Designing a nanobody against an Xcc1710-like domain

The target is a bacterial protein containing an Xcc1710-like domain. The site of interest combines strands, loops and a helical surface.

Target sequence: MKFNQERDFTSYTIRAYSPGAINITLPAILEADEPQPVEVRTLTRSCIVSPKQLIEDWPPSHLDELLAEHLQAIMALAPEVVLLGTGKTLDFPAAEILAELTSRQIGVEVMDTAAACRTYNILMNEGRNVVAGLINPAEQGTPSMPRRHRAR

The starting design is a 126-residue nanobody: QVQLVESGGGLVQAGDSLRLSCAASGRTLGTYSMGWFRQALGKEREFVAVIESSGGDTYYTDSVKGRFTISRDNAKNTVYLQMNSLKPEDTAVYYCARVLRLHDIDNPRGFVYIYWGQGTQVTVSS

Predicted starting complex, target first:
């Protein structure tokens, strides 16, 4: 068995990302007296990840679907800093949505989901209480464009 | 934005059944896991049941397993709690809530709630 980042086997770590699949290494089981196998979970939907907590059924599949209420799940994890992964490409949520985070003086970094995954691992390894909201559409054989028409 | 309204409570006798409803206005409930919680007079709020958004998996506190059933009707944007074989200790205000599955390495609690309604009273007389 090999520990990710040598010293941070007690944190959720993002092992790999591609559109439609986020591979997360689960933390080691603290109650076991023996080494445990490294367990990896593949998430095919959007998720919220922090060093100690995982929410794997975060509803927005695309940035267009992100509502202020979805950020309440991020806020419930008491973040020092929030990473918002906007999906395959960088885009910006409506200013009203970001205003909830800024009004609470919580730093928000907006980036595409691939960049958010890399940045999460860096901040988590620095010991920061980072919370990443990762928009990741469900598995698709074609571009998942029908949901983008809802806003109109 | 979502407003939750519980209904269906009342005064019943032990052994009776009741069906609680939780209706939502605004966005659909089908994008979230939903749960029922209860608070008896002078006691802390406790988890009763959860139905997950994906797959429809259900979870119950031990004291209600086999007697209570949570269900949802996404077309009506409504969540239900069927309560059978009611006991006086089931007397409480019942709240529905929007919840997310939480995996916490230090405390495997299972769920985080975000909102709840104003509640509906259930009173079970002996």
């Amino acid at each position: 068995m090999k520990f990710n980042q040598e010293r941070d086997f007690t944190s959720y770590t993002i092992r790999a990302y591609s559109p439609g699949a986020i591979n997360i290494t689960l933390p080691a089981i603290l109650e076991a007296d023996e080494p445990q196998p490294v367990e990896v979970r593949t998430l095919t939907r959007s998720c919220i990840v922090s060093p100690k907590q995982l929410i794997e059924d975060w509803p927005p599949s695309h940035l267009d679907e992100l509502l202020a209420e979805h950020l309440q799940a991020i806020m419930a994890l008491a973040p020092e800093v929030v990473l918002l992964g906007t999906g395959k490409t960088l885009d910006f949520p409506a200013a009203e949505i970001l205003a909830e985070l800024t009004s609470r003086q919580i730093g928000v970094e907006v980036m595409d989901t691939a960049a958010a995954c890399r940045t999460y691992n860096i901040l988590m390894n620095e010991g920061r209480n980072v919370v990443a909201g990762l928009i990741n559409p469900a598995e698709q054989g074609t571009p998942s464009m029908p949901r983008r028409h809802r806003a109109r | 934005q979502v407003q939750l309204v519980e209904s269906g409570g009342g005064l019943v006798q032990a052994g009776d059944s009741l069906r609680l409803s939780c209706a939502a206005s605004g966005r659909t409930l089908g994008t979230y896991s939903m749960g029922w919680f209860r608070q008896a007079l002078g006691k802390e709020r406790e988890f009763v049941a959860v139905i997950e958004s994906s797959g429809g998996d259900t979870y119950y506190t031990d004291s209600v397993k086999g007697r209570f059933t949570i269900s949802r009707d996404n077309a009506k944007n409504t969540v239900y709690l069927q309560m059978n074989s009611l006991k006086p200790e089931d007397t409480a205000v019942y709240y529905c809530a929007r919840v997310l599955r939480l995996h916490d390495i230090d405390n495997p609690r299972g769920f985080v709630y975000i909102y709840w309604g104003q509640g509906t009273q259930v009173t079970v007389s002996s």

On the target, the site includes strand residues Gln53, Leu54 and Ile55, loop residues such as Pro27, Lys52 and Glu56, and helical residues from Glu69 to Leu77. Numbering is sequential along each chain, with no antibody scheme. All structures and outcomes here are computed predictions, and real binding may differ.

Each variant is made from the best design so far and compared with it. Substitutions are always in the binder, in its loops CDR1, CDR2 and CDR3. The starting design has no reliably modelled position on the target.

We begin with Asp106→Arg in CDR3, which is predicted to bind more weakly. The charge is reversed, but neither version docks reliably, so no contact explains the result.

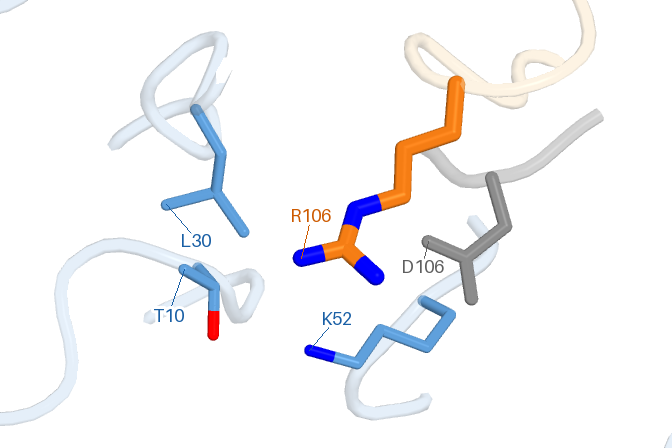
Asp106→Arg near target Thr10, Leu30 and Lys52, with the old side chain gray, the new one orange and target residues blue. Dashes in these pictures mark polar contacts in a single prediction; the discussion ignores those that don't recur across predictions.

With Thr31→Ile and Tyr32→Arg in CDR1, plus Arg101→Tyr and Leu102→Phe in CDR3, predicted binding is reduced. Two aromatic rings enter CDR3, but the placement stays uncertain and we cannot say what they touch.

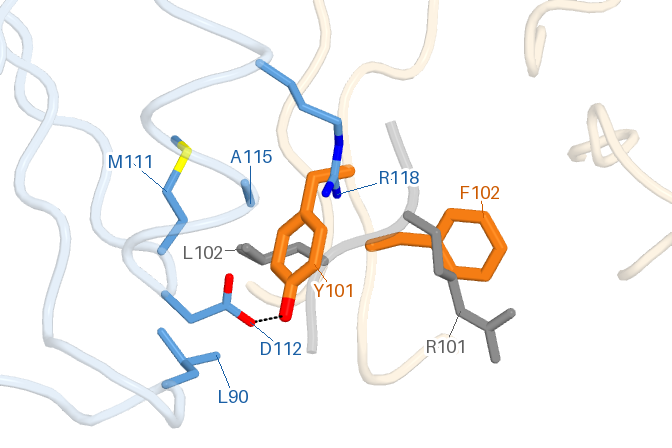
Leu102→Phe and Arg101→Tyr near target Leu90, Met111 and Arg118, with the old binder overlaid on the new pose.

The combination Thr31→Gly, Ser53→Gly and Asp106→Ser, one in each loop, is computed to be unfavorable. Glycines generally make loops more flexible, which can cost binding energy, but there is no dependable complex in which to check this.

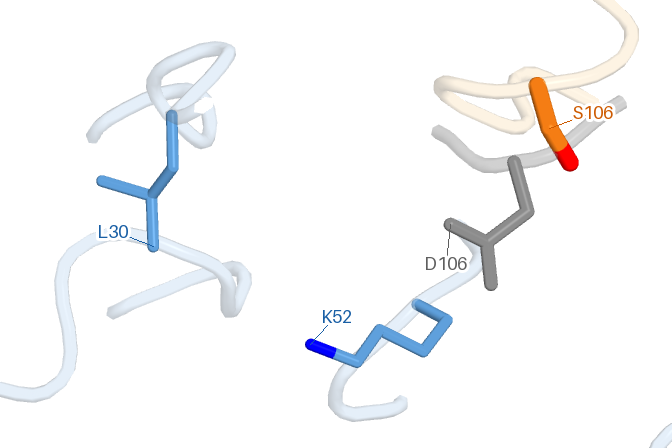
Asp106→Ser near target Leu30 and Lys52.

Leu100→Asn in CDR3 is predicted to weaken binding. A hydrophobic side chain becomes a polar one of similar size. The docking remains unresolved, so a preference for hydrophobicity here is only an inference.

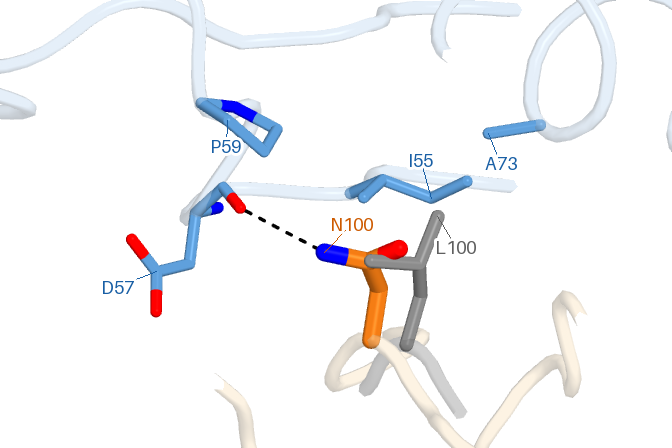
Leu100→Asn near target Ile55, Asp57, Pro59 and Ala73.

A variant carrying Arg27→His and Tyr32→Arg in CDR1 and Val112→Thr in CDR3 is also predicted to bind more weakly. Again there are no trustworthy contacts to interpret, and the starting design stays the best so far.

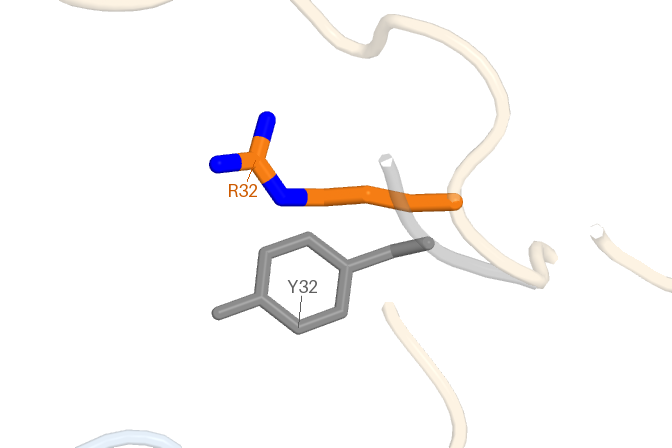
Tyr32→Arg, with the old binder overlaid on the new pose and no target residue close enough to draw.

Arg101→Lys in CDR3 improves predicted binding and is carried forward. The nanobody now takes a defined position, with Lys101 just grazing target Leu54, Ile55 and Asp57. Such light contacts hardly explain the gain. Lysine keeps the positive charge without the broad guanidinium group, and may let the loop settle more easily.

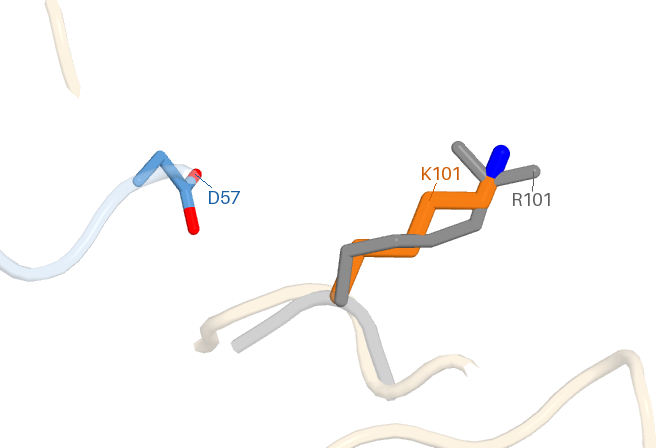
Arg101→Lys near target Asp57.

Next come Gly30→Ser in CDR1 and His103→Arg, Arg109→Thr and Tyr113→Glu in CDR3, and predicted binding is reduced. Binder His103 packs against target Leu54 and Glu56, hydrogen bonds to Glu56, and pairs its backbone with that of Leu54. Arginine keeps the pairing, packs against Tyr12 and Leu54 and forms a salt bridge with Glu56, but it brings positive charge close to target Arg41.

Elsewhere, binder Arg98 gains a salt bridge to target Glu69, while binder Asp106 loses one to target Lys52 and binder Val112 leaves target Ala73. Repulsion may contribute, but no single substitution can be blamed.

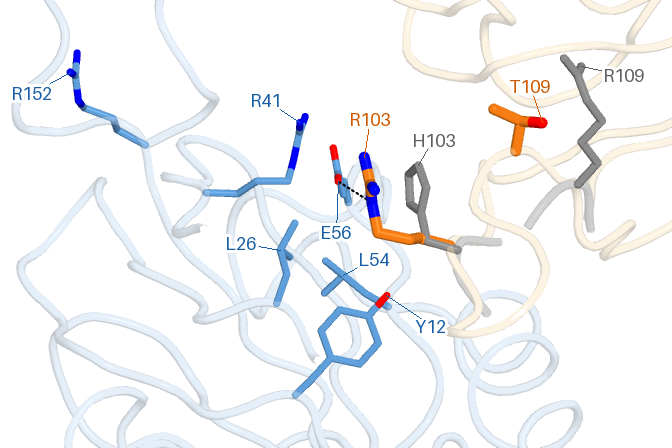
His103→Arg and Arg109→Thr, with target residues including Tyr12, Arg41, Leu54 and Glu56.

Tyr32→Glu in CDR1, with Ile105→Val and Arg109→Gly in CDR3, gives a variant predicted to bind more tightly, and all three are kept. Like isoleucine, binder Val105 packs against target Pro27 and Lys52 and makes a backbone hydrogen bond to Lys52. Positions 32 and 109 make no lasting contact, and binder Tyr115 loses a backbone hydrogen bond to target Gln72. The contacts leave this gain unexplained.

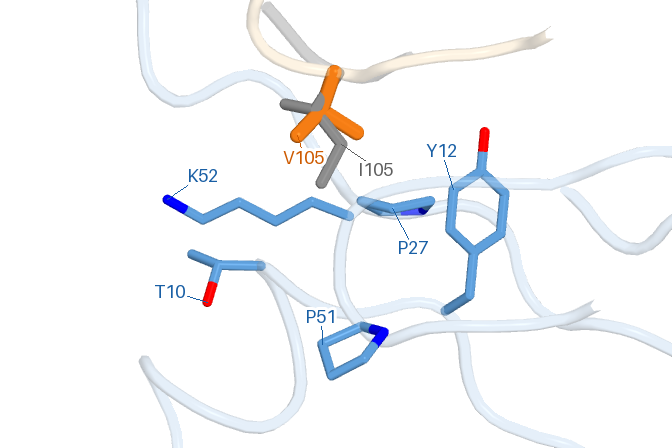
Ile105→Val near target Tyr12, Pro27 and Lys52.

The CDR3 set Arg98→Ser, Val105→Leu and Asp106→Met is computed to be unfavorable. Binder Leu105 packs against target Pro27 and Ile29 but gives up both the packing and the backbone bond with Lys52. The light contacts at binder positions 98 and 106 vanish too. Valine and isoleucine branch next to the backbone and favor an extended chain, which may suit this pairing better than leucine does.

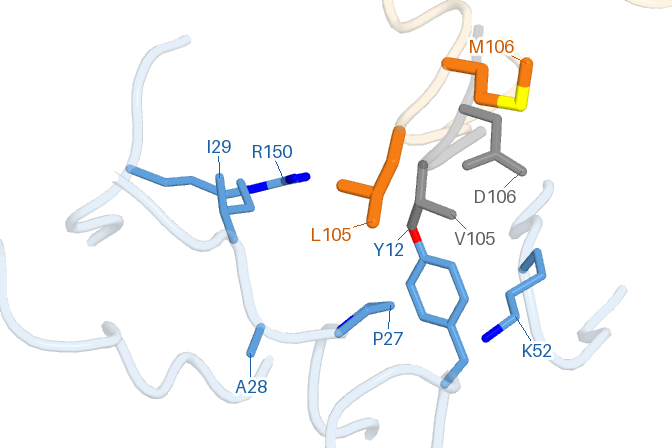
Val105→Leu and Asp106→Met near target Pro27, Ile29 and Lys52.

After Val112→Asn, Tyr113→Trp and Tyr115→Phe in CDR3, predicted binding is greatly reduced, and the nanobody no longer docks reliably. This stretch had faced the target's helix, with Val112 against target Ala73 and Ala76, Tyr113 brushing Gln72, and Tyr115 against Glu69. A polar amide is a poor partner for alanine methyl groups, though the aromatic changes may matter as well.

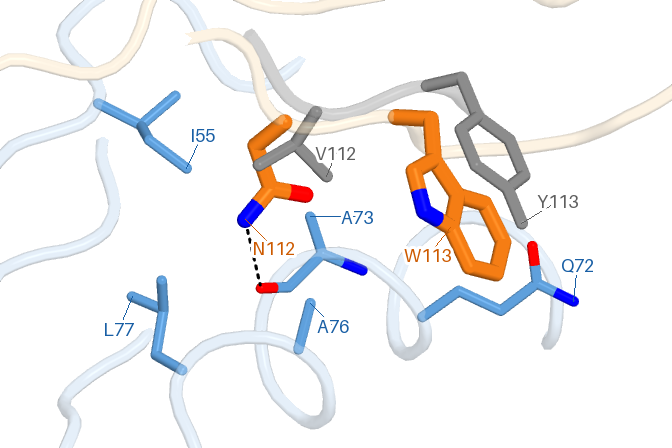
Val112→Asn and Tyr113→Trp near target Gln72, Ala73 and Ala76.

Arg98→Tyr, Asp106→Leu, Val112→Asp and Tyr115→Pro, all in CDR3, are together predicted to bind far more weakly, with no settled placement. Binder Arg98 and Asp106 had made only glancing contacts. More plausibly, the cost comes from putting a charge against target Ala73 and Ala76, or from removing the ring that lay against target Glu69.

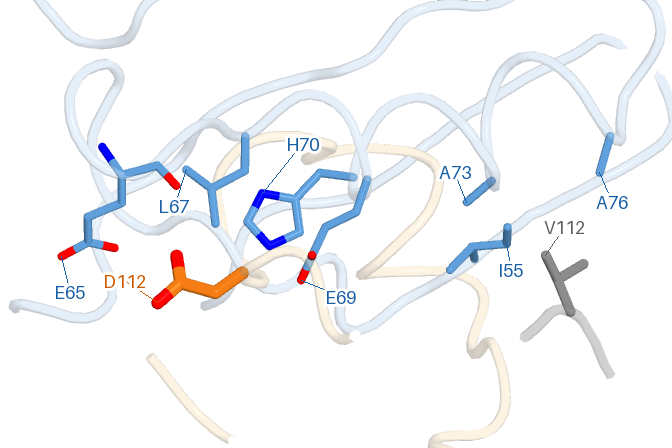
Val112→Asp near target Glu69, Ala73 and Ala76, with the variant overlaid on the earlier pose.

Combining Thr28→Ser and Leu29→Ile in CDR1 with Lys101→Phe and His103→Asn in CDR3 is computed to be strongly unfavorable, and the docking becomes uncertain. The CDR1 pair had no steady contact, so suspicion falls on CDR3. Asparagine offers less surface than histidine for packing against target Leu54 and Glu56, and a rigid phenyl ring may not fit where lysine skimmed the target.

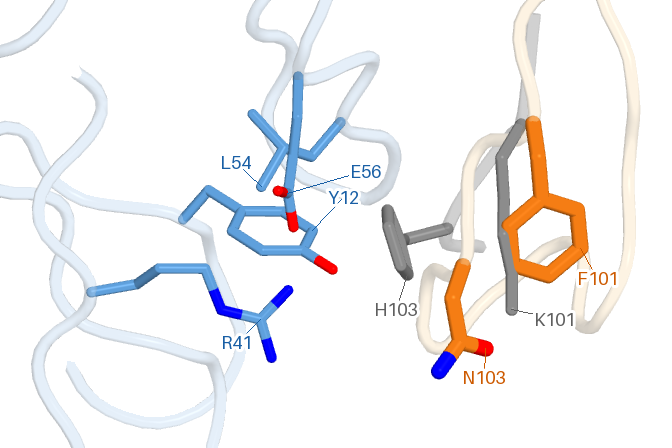
His103→Asn and Lys101→Phe near target Leu54 and Glu56, with the variant overlaid on the earlier pose.

With Gly30→Ser in CDR1 and His103→Phe and Tyr113→Pro in CDR3, predicted binding is improved, and this becomes the best design so far. Binder Phe103 keeps the backbone bond to target Leu54 and packs against Glu56, so histidine's side-chain hydrogen bond appears dispensable. Ser30 and Pro113 make no steady contact. Binder Arg27 and Arg98 both gain salt bridges to target Glu69, while Val112 loses its packing against target Ala76. The benefit may therefore be partly indirect.

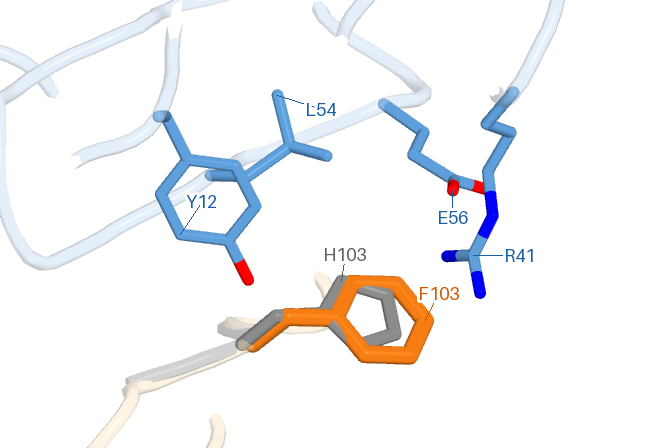
His103→Phe near target Tyr12, Arg41, Leu54 and Glu56.

The variant with Arg27→Tyr in CDR1 and Asp104→Leu and Val105→Glu in CDR3 is predicted to bind much more weakly, and it has no dependable placement. Each substitution alters a working contact. Tyrosine cannot replace the salt bridge to target Glu69, leucine's side chain cannot hydrogen bond to target Gln53, and glutamate puts a charge where valine packed against target Tyr12, Pro27 and Lys52.

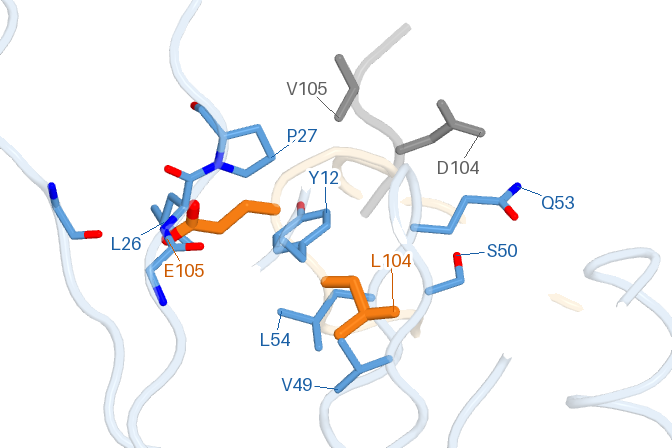
Asp104→Leu and Val105→Glu near target Tyr12, Pro27 and Gln53, with the variant overlaid on the earlier pose.

Ser33→Asp in CDR1, Glu52→Arg and Asp57→Thr in CDR2, and Phe103→Ile in CDR3 are computed to be favorable, and all are carried forward. Only position 103 touches the target steadily. Isoleucine keeps the backbone bond and packs against target Leu54 as well as Glu56. Its hydrophobic, strand-favoring side chain is a reasonable explanation, although the other three may act indirectly.

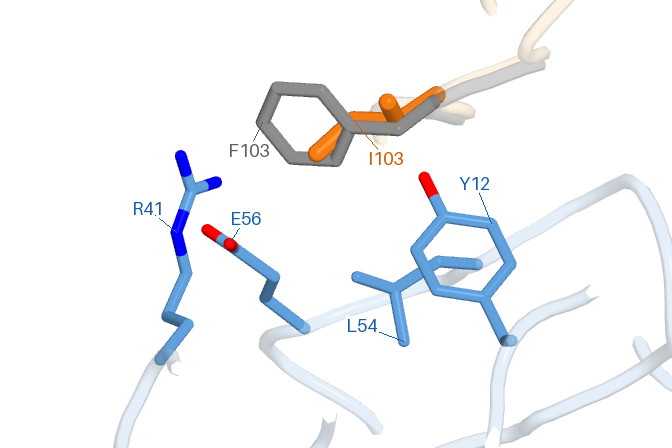
Phe103→Ile near target Tyr12, Arg41, Leu54 and Glu56.

Predicted binding is sharply reduced by Leu102→Phe, Ile103→Leu and Ile114→Val in CDR3, and a reliable complex no longer emerges. Binder Leu102 had packed against target Gln53 and Ile55, Ile103 against Leu54 and Glu56, and Ile114 against Glu69, Gln72 and Ala73. All three positions stay hydrophobic, which suggests that size and branching matter too.

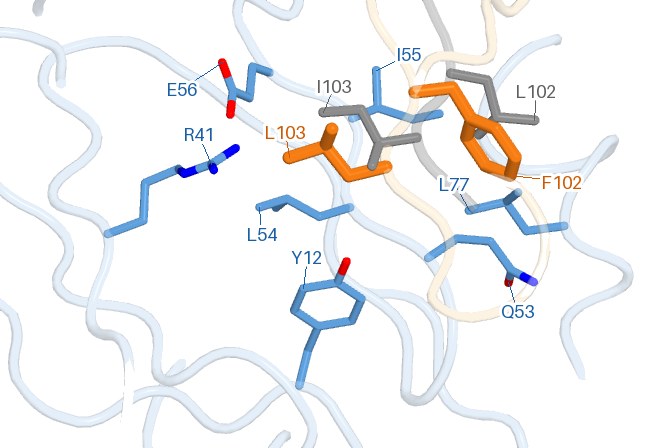
Ile103→Leu and Leu102→Phe near target Gln53, Leu54, Ile55 and Glu56.

A variant with Leu100→Arg, Lys101→Asn and Leu102→Arg in CDR3 is predicted to bind far more weakly and loses its defined position. Both binder leucines had rested on target Ile55, with Leu100 also reaching Pro59, while Lys101 made only faint contact. Burying two charges on this hydrophobic patch would probably be costly.

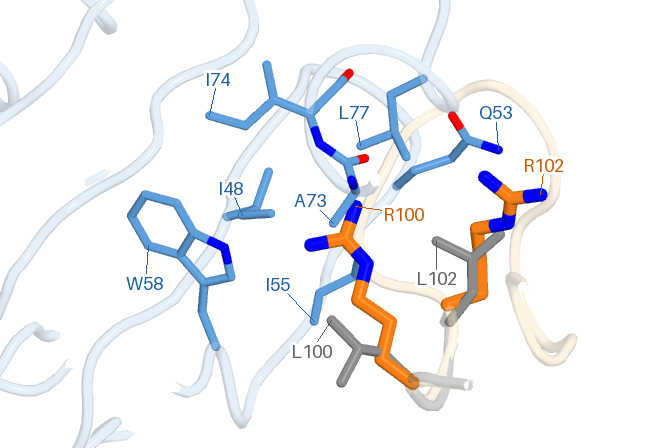
Leu100→Arg and Leu102→Arg near target Gln53, Ile55 and Trp58, with the variant overlaid on the earlier pose.

The CDR3 combination Leu100→Ala, Asp104→Tyr and Ile114→Val is computed to be highly unfavorable, leaving the placement uncertain. Alanine and valine shrink the side chains that met target Ile55 and Pro59 and the helix, respectively. Tyrosine replaces the small hydrogen-bonding partner of target Gln53 with a bulky ring. Any of these could contribute.

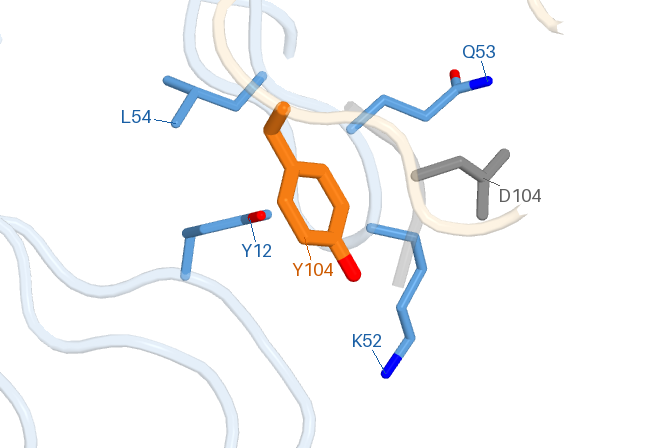
Asp104→Tyr near target Tyr12, Lys52, Gln53 and Leu54, with the variant overlaid on the earlier pose.

The best design overall carries Gly30→Ser, Tyr32→Glu, Ser33→Asp, Glu52→Arg, Asp57→Thr, Arg101→Lys, His103→Ile, Ile105→Val, Arg109→Gly and Tyr113→Pro. It is predicted to bind far more tightly than the start, with a confidently modelled interface.

Final sequence: QVQLVESGGGLVQAGDSLRLSCAASGRTLSTEDMGWFRQALGKEREFVAVIRSSGGTTYYTDSVKGRFTISRDNAKNTVYLQMNSLKPEDTAVYYCARVLKLIDVDNPGGFVPIYWGQGTQVTVSS

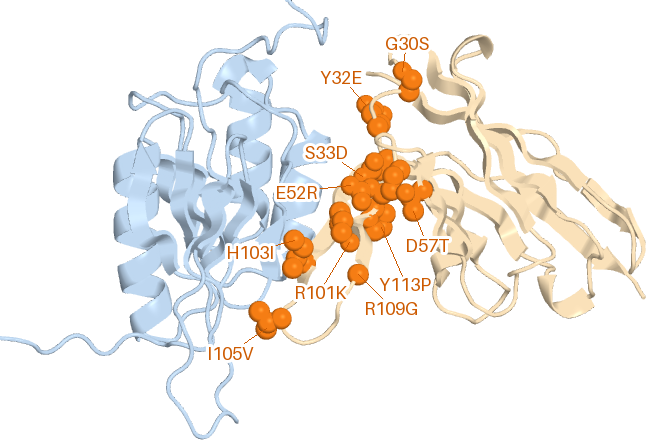
The final complex, with the target pale blue, the binder pale orange and side chains that differ from the start as orange spheres.

The predictions favor a CDR3 that runs along the target's strand, with backbone hydrogen bonds from binder position 103 to target Leu54 and from 105 to target Lys52. Branched hydrophobic side chains suit both places, isoleucine at 103 and valine at 105. Binder leucines at 100 and 102 cover target Ile55, Asp104 hydrogen bonds to target Gln53, and lysine is preferred to arginine at 101. At the target's helix, binder Ile114 and Tyr115 supply packing, while Arg27 and Arg98 form salt bridges with target Glu69.

The predictions argue against polar or charged side chains at binder positions 100, 102, 105 and 112, positive charge near target Arg41, bulky replacements for binder Asp104, and reshaping the hydrophobic residues that already fit. Most of these cautions come from combined substitutions, so they are firmer as a pattern than at any single position.